A lone tryptophan sits among the aromatic side chains on one face of the target, a cold-shock protein from Pseudomonadota. The binder is a nanobody, numbered sequentially along its chain.

Target: MFAGIEPEPVIEEEPVDQQPQSDKPVGANNGVVKWFSTDKGYGFIQDDDGSEVFVHFRSIVGEGRRILREGQNVTFDVVTSDKGPQADNVRGA

Starting nanobody: EVQLVESGGGLVQAGESLRLSCAASGSISRIHAAGWYRQPPGKQREGVAAIAGDTYIEYAESVKGRFAISKANAKNTVYLQMNSLRPEDTAVYYCKVEIKRGDYWGQGTQVTVSS

Computed backbone of the complex, before any changes:
């Protein structure tokens, strides 16, 4: 994100309900990674309808590295936060 | 080469509105994220608003409810609508865009709000 503004987790500081974790079902959306910065820890997935959806590295599911590569096909969910929709449950397809 | 052209600044009275524009030109495919920063007189530059992707938006607490950031992908342009302006909003405003090649900053545009 921009300098001086820290990314916040998808869930609130005091979640009432537990948010879904890495064992969630495969996401309902398909997309292609347009850009991902390992230095910034975030990037963007282009949805099938052409919209770009923000993805933070914490939302990437996996046992290894939490990074994405330009051109990588992914599945994901779109979750709503107080800052708007973003990608969650992001998995390589 | 990527260039940013900022416009829309100027002198206004408190309570009025301004709309800043930041147009990116050159070899770019899409602005992935963008933001507005400002430097008040005698102070350090501070973040004002940011948009990531098409819908993820953050604002500084001091401008929430008064300012709105948006991005027009087809025009490679980022906007900042500034409503209910106050004298403390007086600053040089800078746009920053994030594209595949890297981050780029505009030259700054002066906004002055008189009481």

Every structure and binding effect described here is predicted by computation rather than measured.

The tryptophan is target W35, which shares the strands with Y42, F44 and F54. The site also takes in the target's N-terminal tail, including F2, and the loops bearing K40 and K83. Each step mutates the parent, the best nanobody so far.

## Step 1: K96R

Binder K96, in CDR3, lies near the like charge of target K40. What does arginine do here?

Result: The variant ranks lower and the parent stays. No reliable pose emerges. Arginine keeps the positive charge and adds bulk, so it probably does nothing to ease the repulsion.

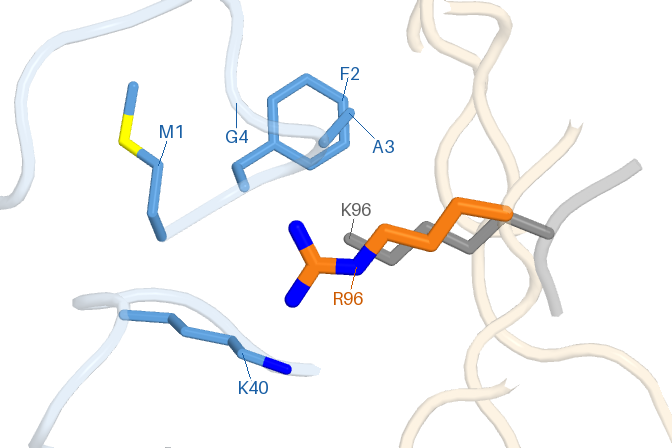
K96R near target F2 and K40, with the old side chain gray, the new one orange and target residues blue. In every panel, a dashed line is a polar contact in that particular model; some don't hold up in repeat predictions, and the text doesn't count them.

## Step 2: T55L and Y56F

In CDR2, binder T55 touches target P85 and hydrogen-bonds to its backbone, while binder Y56 rests against target F54, K83 and Q86. What follows when both lose their hydroxyls?

Result: The pair is predicted to stabilize the complex and is carried forward. L55 still meets P85, without the hydrogen bond, and F56 keeps the tyrosine's partners. Nonpolar side chains may suit the proline and phenylalanine here, though neither mutation can be credited alone.

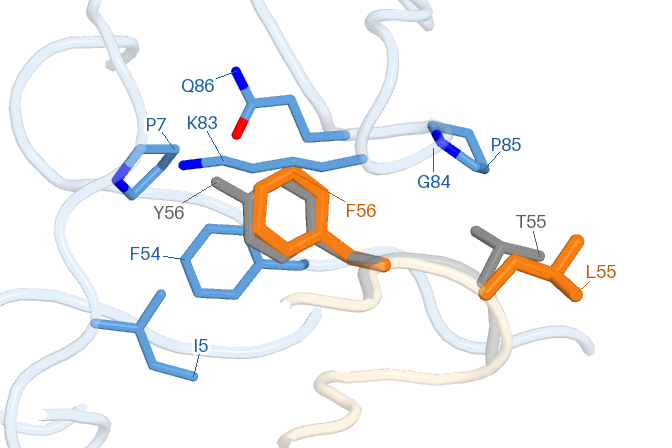
T55L and Y56F beside target F54, K83, P85 and Q86.

## Step 3: A50P and D103W

Binder A50, in CDR2, touches target F2, and binder D103, in CDR3, forms a salt bridge with target K40. How do proline and tryptophan fare?

Result: This design ranks far lower and is dropped. Its pose is uncertain. Tryptophan cannot form the salt bridge and proline may distort the backbone, so either could be responsible.

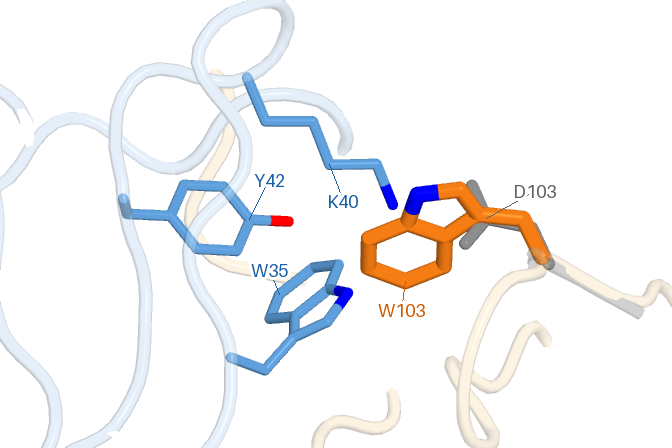
D103W, overlaid on the parent's pose, with target W35, K40 and Y42.

## Step 4: A52Y and E58D

In CDR2, binder A52 contacts target F44 and F54. Binder E58 touches target F2 and pairs with the charge of target K83. What comes of enlarging one and shortening the other?

Result: The variant ranks higher and becomes the parent. Y52 reaches target P7, Y42 and F54, while D58 retains the F2 contact and the salt bridge. Binder R30, H32 and D54 lose some interactions with target E52. A ring nestled among the target's rings plausibly outweighs that loss, but the mutations are not tested separately.

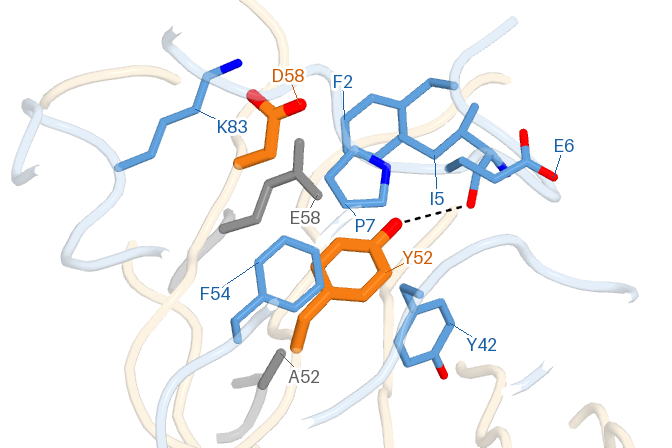
A52Y and E58D among target F2, P7, Y42, F54 and K83.

## Step 5: D103Y

Binder D103 is still paired with target K40. Can tyrosine take its place?

Result: A large destabilization of the complex is predicted, with no dependable pose, and the parent is retained. This single mutation suggests that the negative charge beside K40 matters.

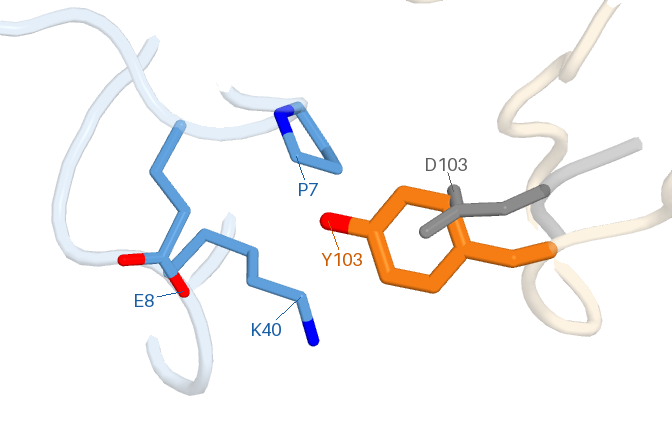
D103Y with target P7, E8 and K40.

## Step 6: S29G

Binder S29, in CDR1, has no lasting contact with the target. Does removing its side chain matter?

Result: The mutation is predicted to stabilize the complex and joins the parent. G29 makes no steady contact either, but binder R30 now meets target F44, binder H32 trades F44 for target Y42, and binder Y52 gains target F2. Glycine may let the loop settle differently, an indirect effect at most.

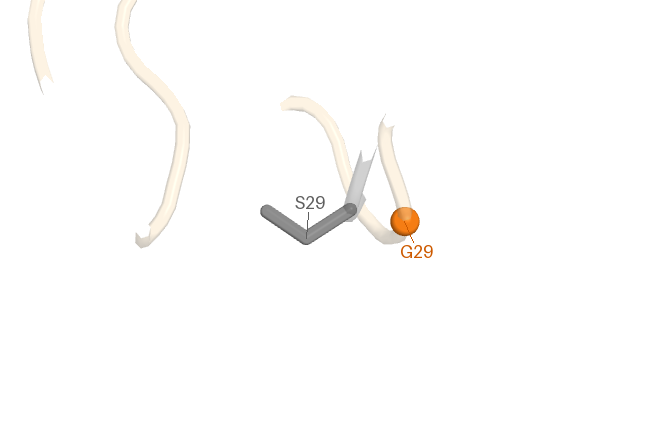
S29G, with no target residue near enough to be drawn.

## Step 7: L55P and K96R

Binder L55 lies against target P85, and binder K96 now touches target F2 while remaining near K40. What happens with proline and arginine?

Result: The design ranks much lower and is set aside. It cannot be placed reliably on the target. K96R already fares poorly alone, and proline may add strain to CDR2.

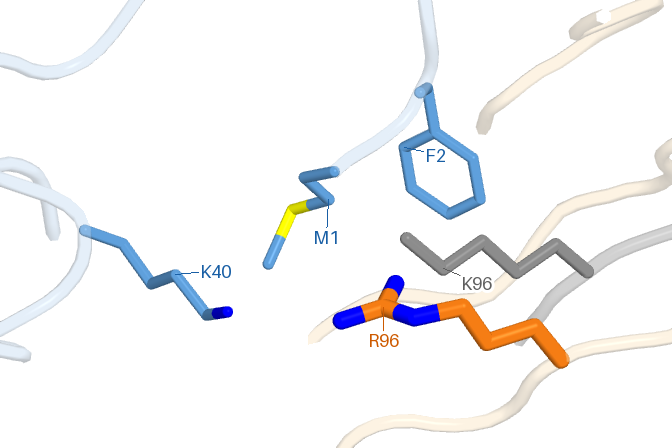
K96R beside target M1, F2 and K40.

## Step 8: E98S

Binder E98, in CDR3, contacts target F2, forms a salt bridge with target K40 and hydrogen-bonds to target Y42. Is a small polar residue enough?

Result: Serine is predicted to destabilize the complex greatly, so E98 stays. S98 only grazes K40, and the binder's CDR1 loses contacts with target Y42 and F44. Serine seems to lack both the reach and the charge this position needs.

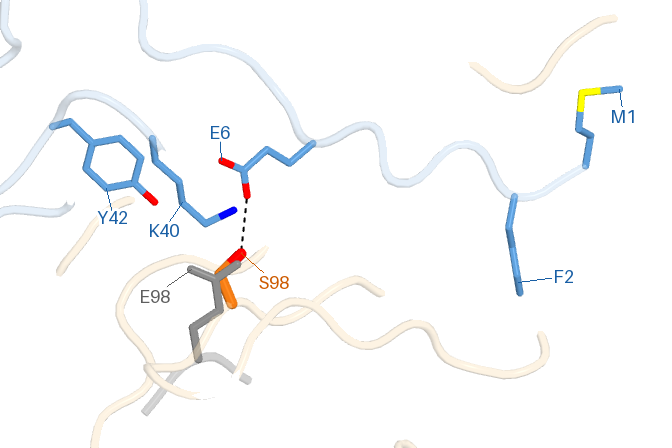
E98S facing target F2, K40 and Y42.

## Step 9: D103Y

The parent now carries G29, and its D103 still bridges to target K40. What does tyrosine do in this setting?

Result: Again the variant ranks far lower, lacks a trustworthy pose and is discarded. The need for the acid appears to persist despite the change in CDR1.

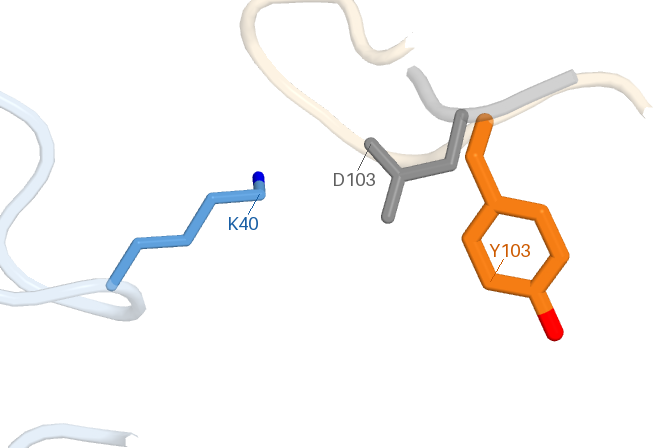
D103Y near target K40.

## Step 10: H32Y and F56Y

Binder H32, in CDR1, touches target W35 and Y42. Binder F56 lies among target P7, F54, K83, G84 and Q86. How does tyrosine at both positions compare?

Result: The pair ranks well below the parent, which stands. Y32 keeps W35 but exchanges Y42 for F44. Y56 hydrogen-bonds to the backbone of target E8 and gains V10, yet leaves P7 and G84. Binder E98 also loses target F2. The new bond apparently fails to repay the disturbed packing.

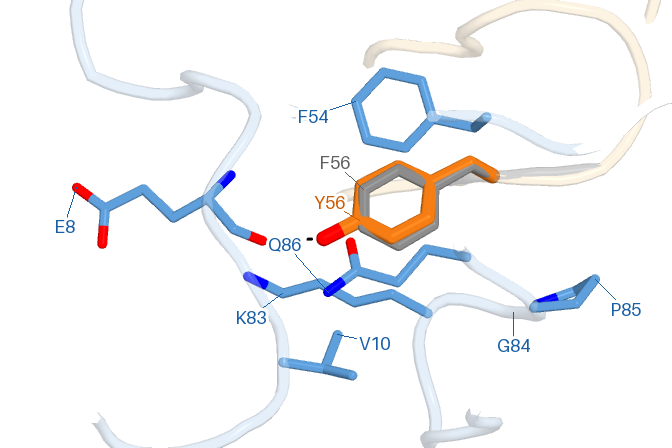
F56Y with target E8, V10, F54, K83 and Q86.

## Step 11: A50F

Binder A50 offers just a methyl group to target F2. What does a phenyl ring offer?

Result: The complex is predicted to be strongly destabilized, and alanine is kept. F50 has no steady target contact, and CDR1 slips from target Y42 and F44. There is probably too little room for a ring here.

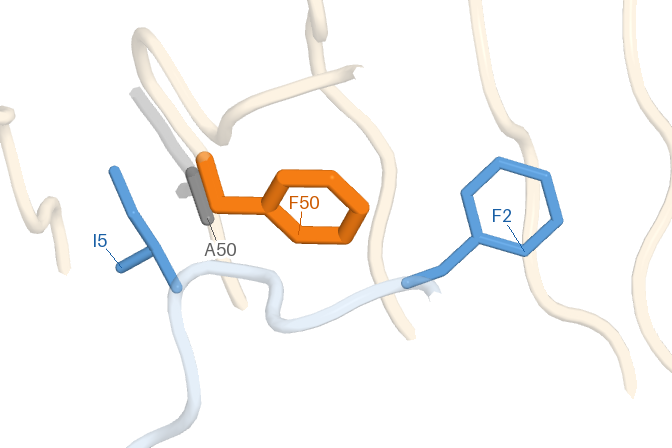
A50F near target F2 and I5.

## Step 12: L55E and I57Q

Binder L55 contacts target P85, and binder I57, also in CDR2, shares a backbone hydrogen bond with target K83. What is the effect of making both polar?

Result: The variant falls far down the ranking and is not kept. Q57 preserves the backbone bond, but E55 leaves P85 and only brushes K83. Binder R30 loses its salt bridge to target E52. Losing nonpolar cover on P85 may contribute, although the mutations' shares are unknown.

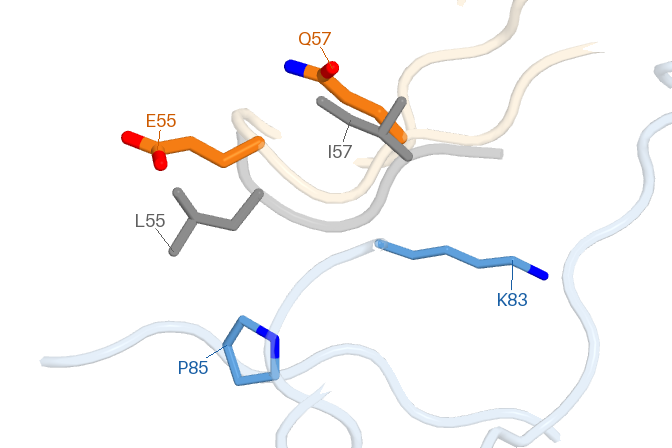
L55E and I57Q beside target K83 and P85.

## Step 13: H32W and G53L

Binder H32 sits against target W35 and Y42, while binder G53, in CDR2, scarcely reaches target F44. How do larger hydrophobic residues fare?

Result: Together they are predicted to destabilize the complex severely, leaving the parent in place. No firm pose is found. Crowding against the aromatic face is possible, as is the loss of a backbone shape that needs glycine.

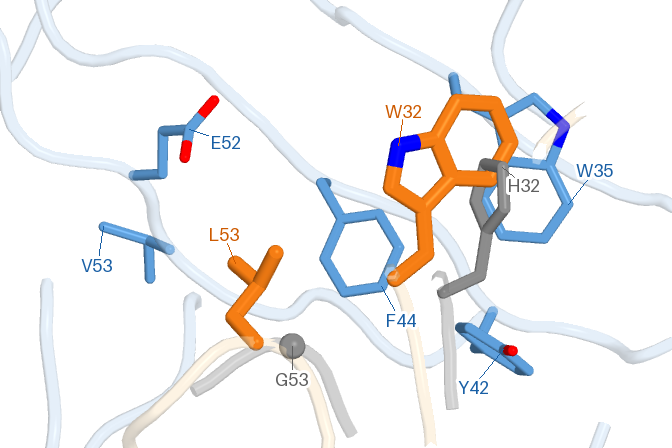
H32W and G53L with target W35, Y42, F44 and E52.

## Step 14: H32R and F56Y

Binder H32 contacts target W35 and Y42, and binder F56 spans target P7, F54 and the K83 loop. What if arginine accompanies the tyrosine?

Result: This combination ranks far lower and is rejected. R32 holds W35 but not Y42. Y56 hydrogen-bonds to target Q86 and loses P7, while binder L55 leaves target P85. As in step 10, a gained hydrogen bond seems unable to offset lost packing.

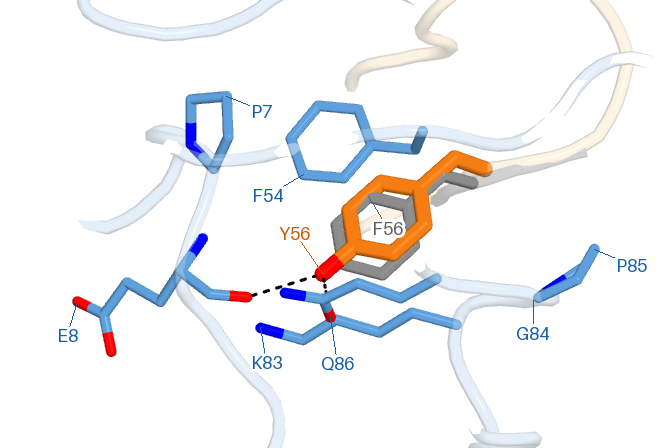
F56Y among target P7, F54, K83, P85 and Q86.

## Step 15: E98V

Binder E98 links target F2, K40 and Y42. Can a nonpolar side chain serve?

Result: Valine ranks far below glutamate, which remains. The pose is unresolved. Like serine, valine is short and uncharged, which points again to the carboxylate's interactions with K40 and Y42.

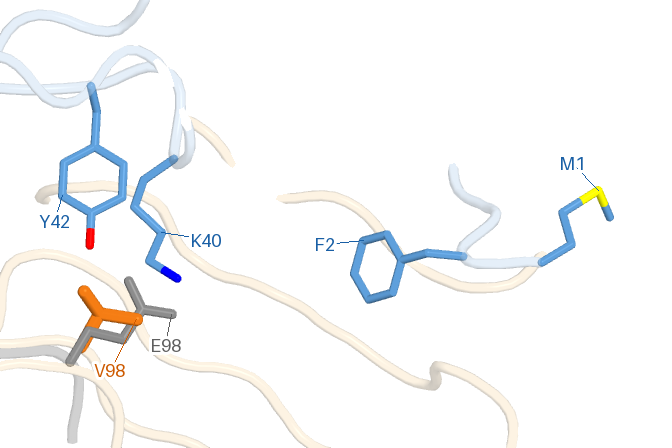
E98V near target F2, K40 and Y42.

## Step 16: H32R and D58E

Binder H32 touches target W35 and Y42. Binder D58 contacts target I5 and forms a salt bridge with target K83. What do longer side chains bring?

Result: The pair is predicted to destabilize the complex and is not adopted. The pose shifts, and R32 retains only W35. E58 keeps the salt bridge and hydrogen-bonds to the backbone of target F2 and A3, but binder Y37 loses F2. Both H32R variants give up Y42, a possible shared weakness.

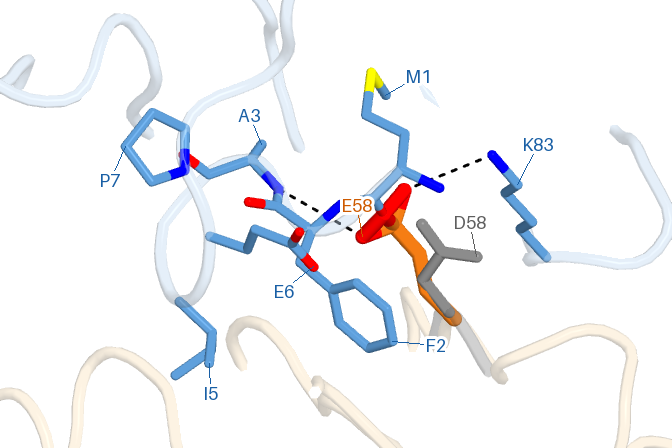
D58E with target F2, A3, I5 and K83.

## Step 17: F56L and K96R

Binder F56 contacts target P7, F54, K83, G84 and Q86, and binder K96 touches target F2 near K40. How do leucine and arginine work together?

Result: The design ranks lower, so the parent holds. In a shifted pose, L56 keeps the ring's partners except Q86, and R96 moves from F2 to target I5 while staying near K40. Since arginine ranks lower by itself, leucine's own effect is unclear.

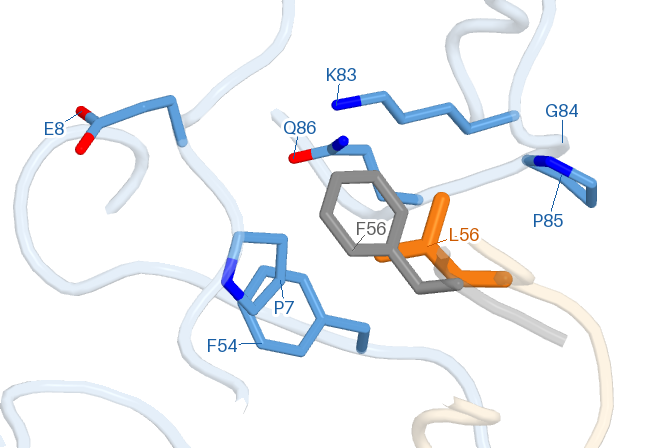
F56L beside target P7, F54, K83 and Q86.

## Step 18: F56Q and E98D

Binder F56 lies between target P7, F54 and the K83 loop, and binder E98 engages target F2, K40 and Y42. What follows from a polar amide and a shorter acid?

Result: The prediction is a greatly destabilized complex with no reliable pose, and the parent stays. Glutamine gives up the ring's packing and aspartate may fall short of its partners, but the two effects cannot be separated.

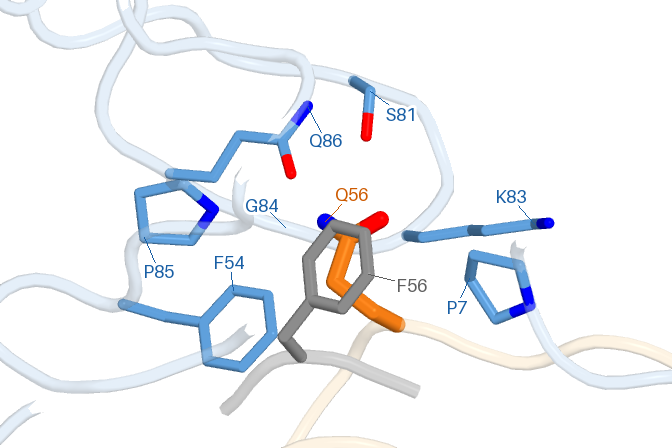
F56Q among target P7, F54, K83 and Q86.

## What the target wants

The best design comes from step 6 and carries S29G, A52Y, T55L, Y56F and E58D. It ranks far higher than the start, with a confidently predicted interface.

Final nanobody: EVQLVESGGGLVQAGESLRLSCAASGSIGRIHAAGWYRQPPGKQREGVAAIYGDLFIDYAESVKGRFAISKANAKNTVYLQMNSLRPEDTAVYYCKVEIKRGDYWGQGTQVTVSS

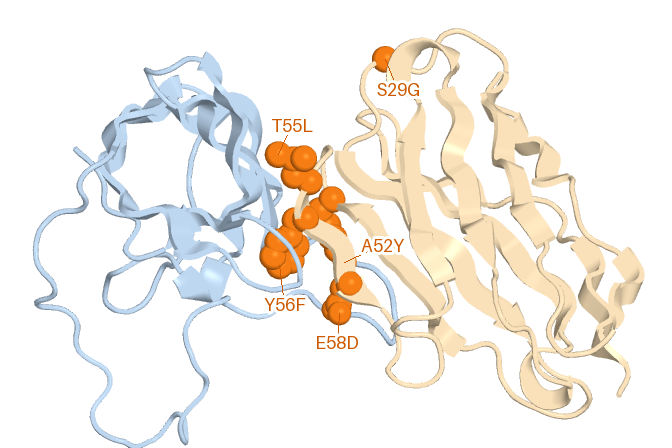
The final complex, with the target pale blue, the binder pale orange and side chains that differ from the start as orange spheres.

The predictions favor acids facing the target's lysines. Binder E98 and D103 pair with K40, and every single replacement tried at either position ranks far lower. Binder D58 pairs with K83, beside the backbone hydrogen bond from binder I57.

They also favor close packing on the target's rings: binder Y52 against F2, P7, Y42 and F54, binder F56 against P7, F54 and the K83 loop, and binder L55 against P85. These arrive in paired mutations, so their individual worth is less certain. In CDR1, the favored arrangement has a flexible G29, R30 reaching target F44 and E52, and H32 against target W35 and Y42.

The predictions argue against removing the acids near target K40, placing a bulky ring at binder position 50, or putting arginine at 96. On the weaker evidence of paired mutations, they also disfavor larger residues at 32 and 53, prolines at 50 and 55, and polar replacements for L55 and F56.